A proline, set between a cysteine and a phenylalanine in a surface loop, is the landmark of this site on a DUF427 domain-containing protein from Burkholderiales. The binder is a 64-residue minibinder. Every structure and change in binding described here comes from a computational prediction, not from an observation.

Target sequence: MPETPAKSPGHREHPEHRVVESRVAGRMTVELGGTCLADSRDVVRLEEDGHPARFYFPRDDVQMQFLKPSSTTTTCPFKGRASYFSLRTEGAKADDAVWSYEEPYAEHVGLTGRLAFDESTSEALLIRSLP

Starting binder: SEVEREIKERYEEFLEEGSGEDLMFLYLYAKREYKRHGSKKILRYLKRVERLKEAYERENGWFR

Here is the predicted structure of the unmutated complex.
Amino acid sequence: MPETPAKSPGHREHPEHRVVESRVAGRMTVELGGTCLADSRDVVRLEEDGHPARFYFPRDDVQMQFLKPSSTTTTCPFKGRASYFSLRTEGAKADDAVWSYEEPYAEHVGLTGRLAFDESTSEALLIRSLP
Amino acid sequence: SEVEREIKERYEEFLEEGSGEDLMFLYLYAKREYKRHGSKKILRYLKRVERLKEAYERENGWFR
């Protein structure tokens, strides 16, 4: 049996803070400057108080050759430690534009290893929802 | 009041040597206490904490 992930100290101390996962009903894509980075029907939407909605793609649906590991990390007391990637395509780049929770806290194991994209890192980075 | 003193103390501690986690928990505490009590003074402190959070986010990013 794999070891049980640690429980979130954030949810323990602030159970009123909502961090809710749901499945996106349709298809979503991510492009950087016209290059497709992701295309999936298996996207998790995360809604968190005080944050815009974020969309977490499974790695199998992401063109990982365009993702370069970064030394940047951040730690969320609710979700865990986020590791970052930069995007590099032939005609475009976006530093620290992608993050992943490789070992999220127990409440958020549904995010494990998925990739989320930060549109604010480049005007050419676009997340689209399709029927 | 006790809530107002707590917010002030943690705000000042953050300015001296606080982490982003300390700031996030202070923000959540102030927001919860304002929701519970509705005090204008707690709201004023909450607004100060919100401005600090925004400045922190610009310089350091925020939790994902």

At the start, the binder's second helix lays Met24, Phe25 and Leu28 across a target patch that includes His14, Pro77 and Phe78. The binder's tail, Trp62 to Arg64, reaches from target His51 to Asp118. Each mutant is made from, and compared with, the best design so far, called the reference.

Q: Does R32E strengthen binding to the target?

A: No, predicted binding gets weaker. Binder Arg32, on the second helix, grazes target Glu13, His14 and Glu16. With glutamate there, the binder has no reliable placement, plausibly because the new negative charge faces two acidic residues. The reference keeps Arg32.

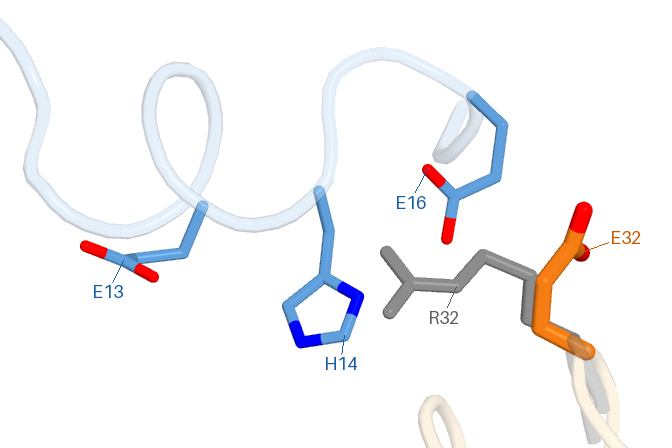
R32E beside target Glu13, His14 and Glu16, with the old side chain gray, the new one orange and target residues blue. These views use one predicted model apiece and draw its polar contacts as dashes; the text counts only contacts that most of the models share.

Q: If you tried R64P, what outcome would you anticipate?

A: A predicted decline, so Arg64 stays. This last binder residue forms a salt bridge with target Asp118 and packs against Tyr84, Trp99 and Tyr101. It also hydrogen-bonds to Tyr84 and makes backbone hydrogen bonds with Lys79 and Tyr101, all despite the like charge of nearby target Arg54. The proline mutant cannot be placed with confidence. Proline lacks the charge, the reach and the backbone NH, and any of these losses could matter.

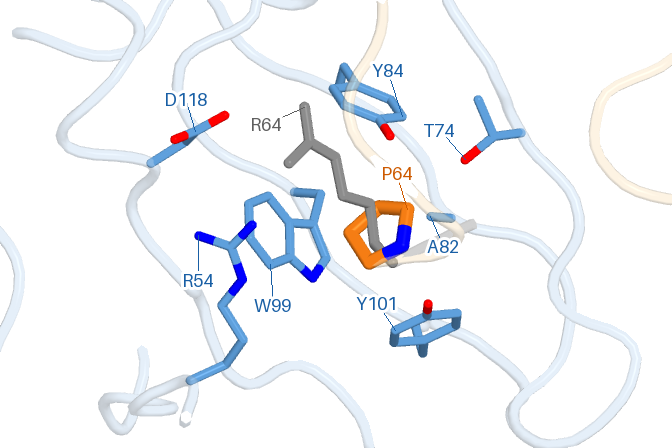
R64P with target Arg54, Tyr84, Trp99, Tyr101 and Asp118.

Q: Is F25M worth making?

A: Probably, yes: a gain in binding is predicted. Methionine keeps the phenylalanine's contacts with target Gly10, His14 and Pro77 and adds Glu13. Binder Met24 also gains target His17, while binder Phe63 loses target Thr75 and Cys76. A flexible chain may follow this surface better than a rigid ring. The mutant becomes the reference.

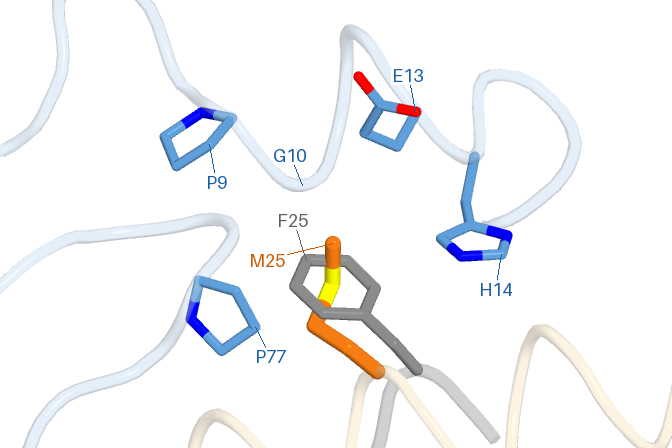
F25M with target Gly10, Glu13, His14 and Pro77.

Q: Is binding better after E21M, or not?

A: It is predicted to be worse, and the edit is dropped. At this second-helix position, glutamate and methionine both rest on target Pro77 alone. Binder Arg32 gains a hydrogen bond to target His14, but binder Met24 and Leu28 lose target His17. The extra hydrophobicity apparently buys no new packing.

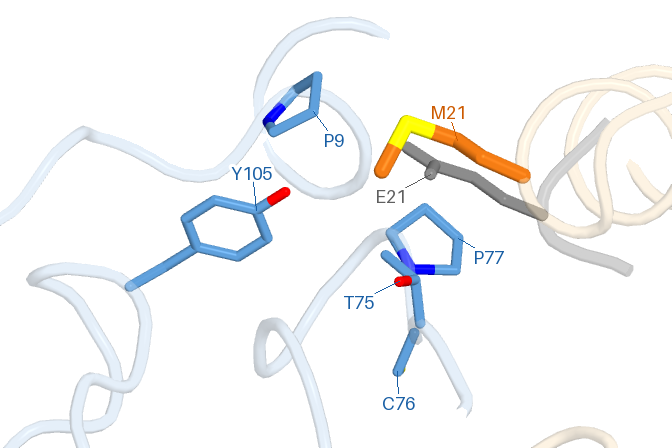
E21M near target Thr75, Cys76 and Pro77.

Q: Would you expect E21K to destabilise the complex?

A: Yes, the modelled complex is less stable. Lysine keeps target Pro77 and adds Thr75, so the contacts do not explain the decline. Neither neighbour offers its positive charge a salt bridge. Binder Glu21 remains.

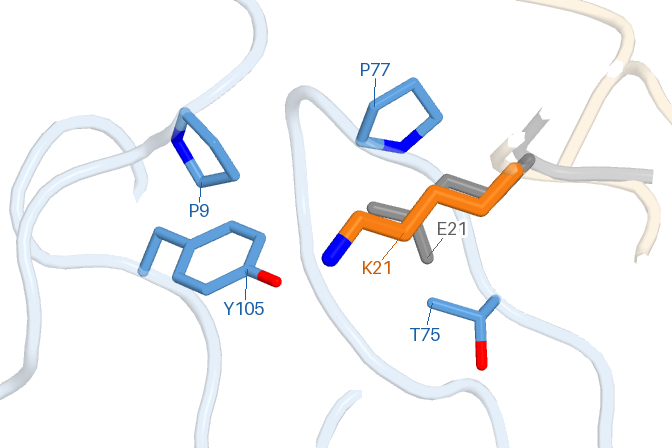
E21K near target Thr75 and Pro77.

Q: How does E21F affect affinity for the target?

A: Predicted affinity increases. Where glutamate meets only target Pro77, phenylalanine also covers Pro9, Thr75 and Cys76. Aromatic faces pack well against proline rings, which may be why a ring helps where methionine and lysine do not. Phe21 enters the reference.

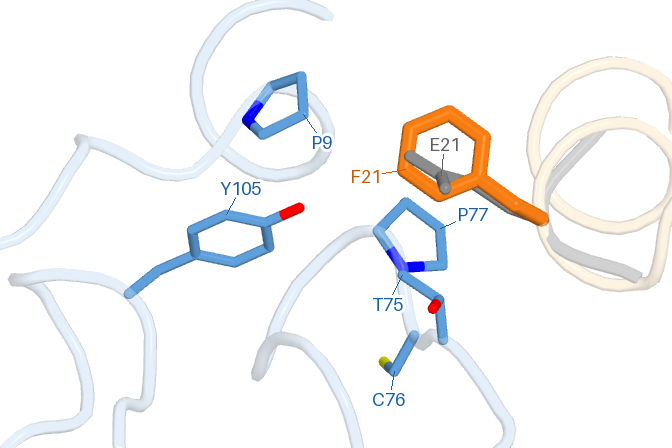
E21F with target Pro9, Thr75, Cys76 and Pro77.

Q: Does F21Y strengthen binding?

A: Yes, it strengthens predicted binding, and Tyr21 is carried forward. The ring stays on target Thr75, Cys76 and Pro77 but loses Pro9. The hydroxyl may suit a partly exposed edge, though it makes no evident hydrogen bond to the target, and the contacts leave the gain unexplained.

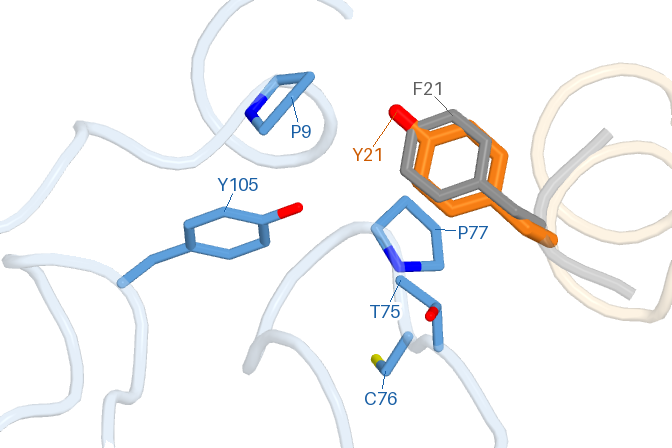
F21Y with target Pro9, Thr75, Cys76 and Pro77.

Q: What would you anticipate from R32Y?

A: A decline in computed binding. In the current reference, binder Arg32 hydrogen-bonds to the backbone of target Glu13. Tyrosine trades this for packing against target Glu16, and binder Arg64 loses its hydrogen bond to target Tyr84. A bulky ring may be a poor partner for this acidic rim. The edit is discarded.

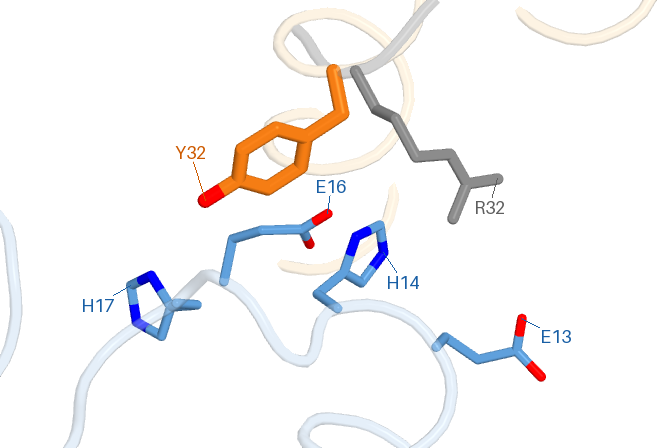
R32Y beside target Glu13, His14, Glu16 and His17.

Q: Is R32S worth a try?

A: Not for binding, as essentially no change is expected. Serine also gives up the bond to target Glu13 and only brushes Glu16. That bond therefore seems dispensable, at least when the replacement is small and polar. The reference is unchanged.

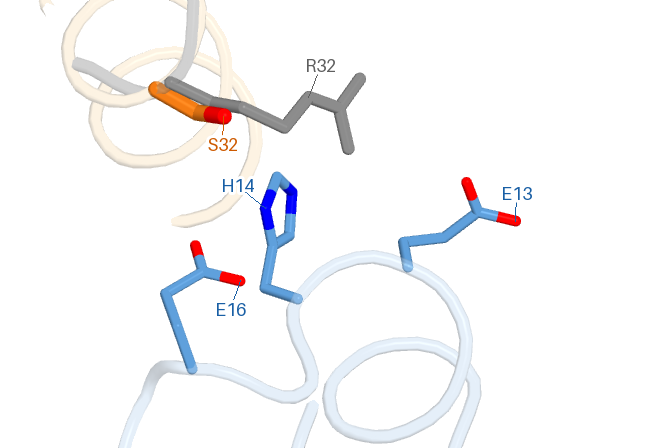
R32S beside target Glu13, His14 and Glu16.

Q: After Y21W, is binding better or not?

A: It is predicted to be far worse, so Tyr21 stays. Tryptophan keeps target Thr75, Cys76 and Pro77 and adds Pro9 and Tyr105. The double ring may be too large to sit comfortably here, although the contacts alone do not show why. Touching more of the target is no guarantee of a better fit.

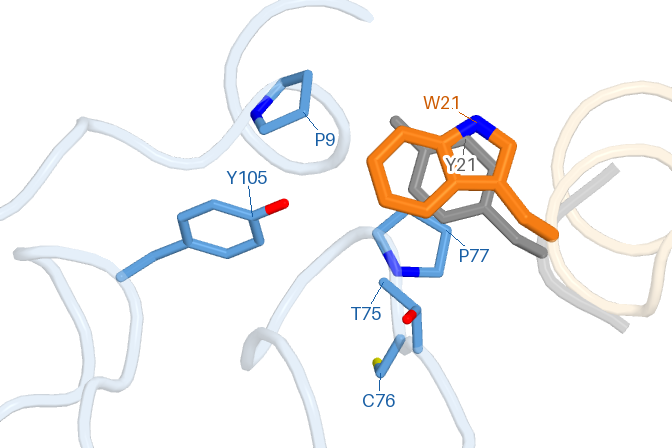
Y21W with target Pro9, Thr75, Cys76, Pro77 and Tyr105.

Q: Would you expect W62P to destabilise the complex?

A: No, computed stability stays about the same. Binder Trp62, in the tail, leans on target His51, whereas proline just skims Arg54. The hydrogen bond from binder Arg64 to target Tyr84 also disappears, suggesting that neither interaction is essential. With nothing gained, Trp62 is kept.

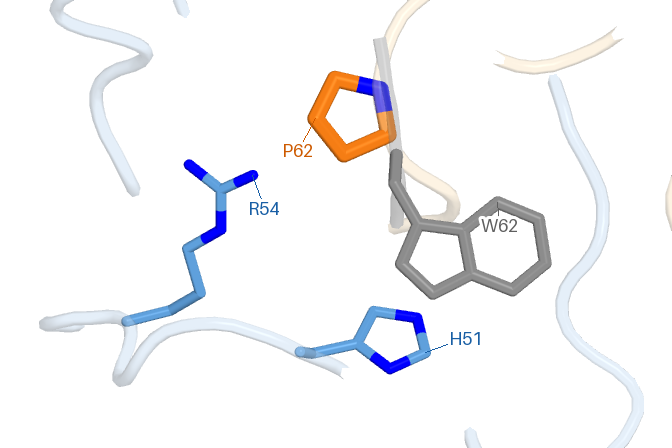
W62P near target His51 and Arg54.

Q: What is the effect of R32L on affinity?

A: Predicted affinity decreases, and the edit is set aside. Like tyrosine, leucine swaps the bond to the backbone of target Glu13 for packing on Glu16. Since serine loses that bond harmlessly, the likelier cost is a hydrophobic group pressed against a charged residue.

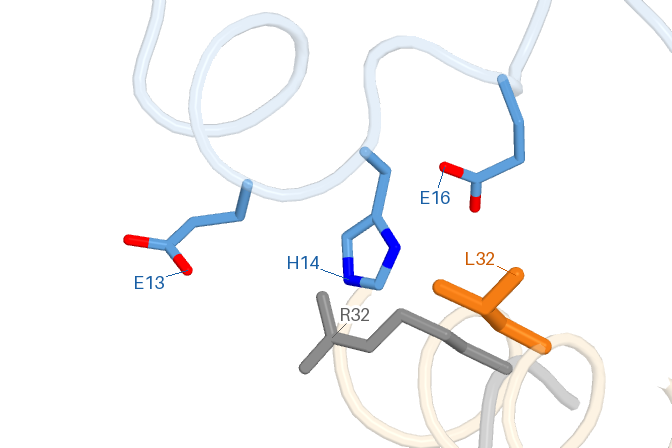
R32L beside target Glu13, His14 and Glu16.

Q: Does M24F strengthen binding?

A: No, modelled binding gets much weaker. Binder Met24 nestles against target His17, Pro77 and Phe78. Phenylalanine keeps all three and adds His51, while binder Arg64 loses its bond to target Tyr84. That loss is tolerated with W62P, so a rigid ring crowding the middle of the interface is a more plausible cause. Met24 is retained.

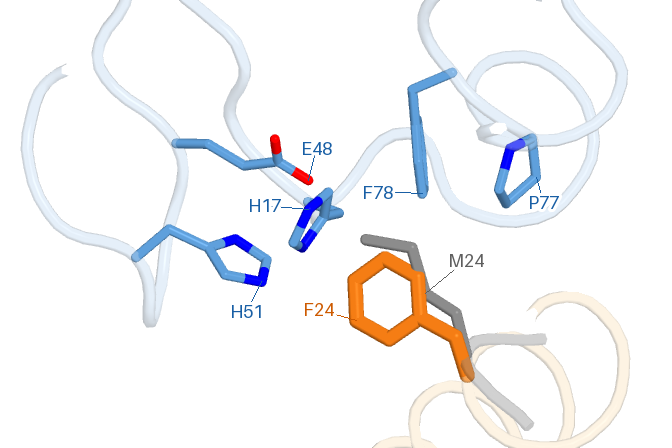
M24F among target His17, His51, Pro77 and Phe78.

Q: If you tried E17S, what would you anticipate?

A: A predicted improvement, and the mutant becomes the reference. Binder position 17 lies on the first helix, and neither glutamate nor serine there touches the target consistently. Any benefit is presumably indirect, perhaps through the binder's charge or local shape.

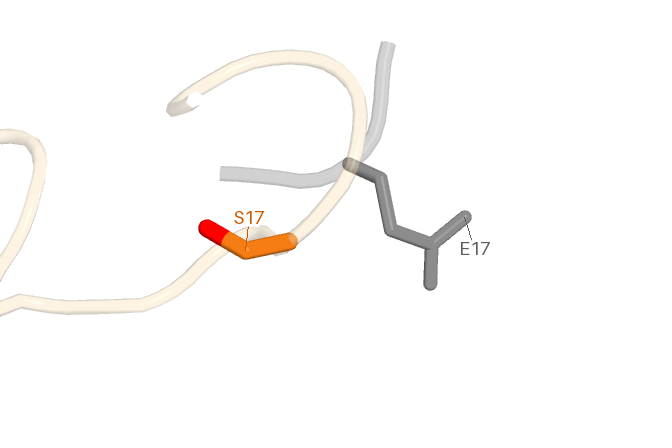
E17S, with no target residue close enough to be drawn.

Q: Is Y21E worth making?

A: Probably not; binding is predicted to fall sharply. Restoring the original glutamate keeps target Thr75 and Pro77 but loses Cys76, and puts a charge in place of the flat aromatic face. This supports the idea that the loop favors a ring of the right size. Tyr21 stays.

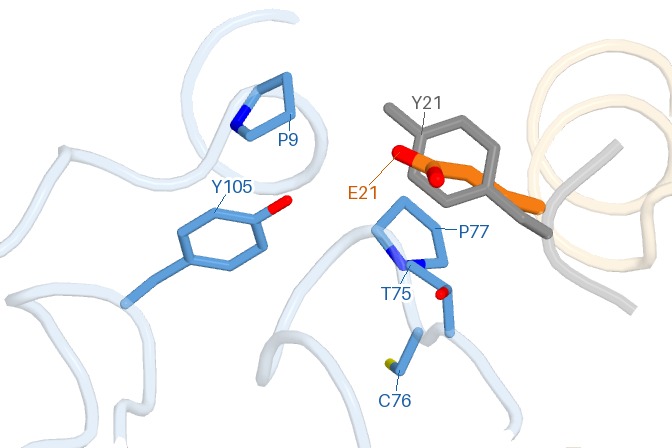
Y21E with target Thr75, Cys76 and Pro77.

Q: Is binding better after W62V, or not?

A: Not better; it is predicted to be about the same. In this reference, binder Trp62 lies against target His51, Pro52 and Arg54, while valine makes only glancing contact with Arg54. As with proline, removing the large ring seems to cost little. The edit is not adopted.

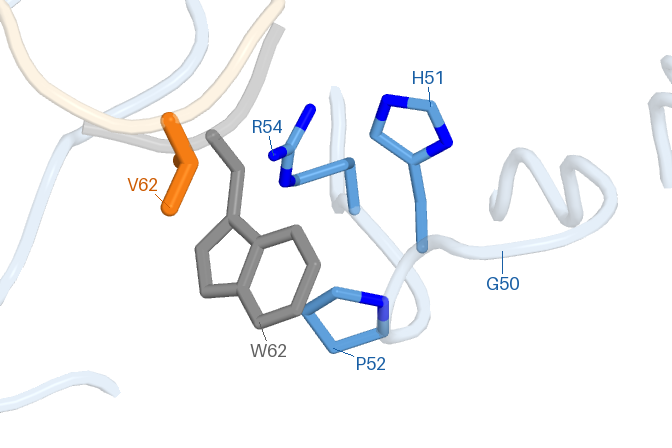
W62V near target His51, Pro52 and Arg54.

The best design overall carries F25M, E21Y (reached through phenylalanine) and E17S. Its predicted binding is far better than that of the starting binder, and its interface is modelled with confidence.

Final binder: SEVEREIKERYEEFLESGSGYDLMMLYLYAKREYKRHGSKKILRYLKRVERLKEAYERENGWFR

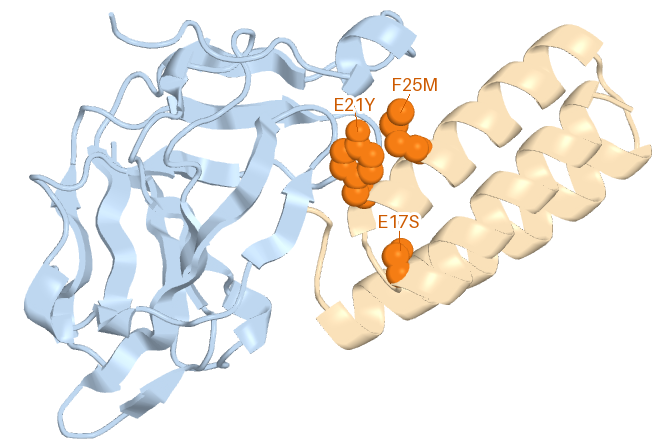
The whole final complex, with the target pale blue, the binder pale orange and the side chains that differ from the start as orange spheres.

The predictions favor a binder whose helix fits closely around target Pro77. Binder position 21 wants a single aromatic ring over target Thr75, Cys76 and Pro77, with tyrosine ahead of phenylalanine. Methionine is preferred to phenylalanine at both 24 and 25. Binder Leu28, which is never varied, extends this patch to target His14, His17 and Phe78.

At the tail, the predictions favor keeping binder Arg64, paired with target Asp118 and packed against Tyr84 and Trp99. Binder position 62 tolerates smaller residues, position 32 accepts arginine or serine, and serine is preferred to glutamate at 17. The edits to avoid are tryptophan, methionine or a charged residue at 21, phenylalanine at 24, proline at 64, and acidic or bulky hydrophobic side chains at 32.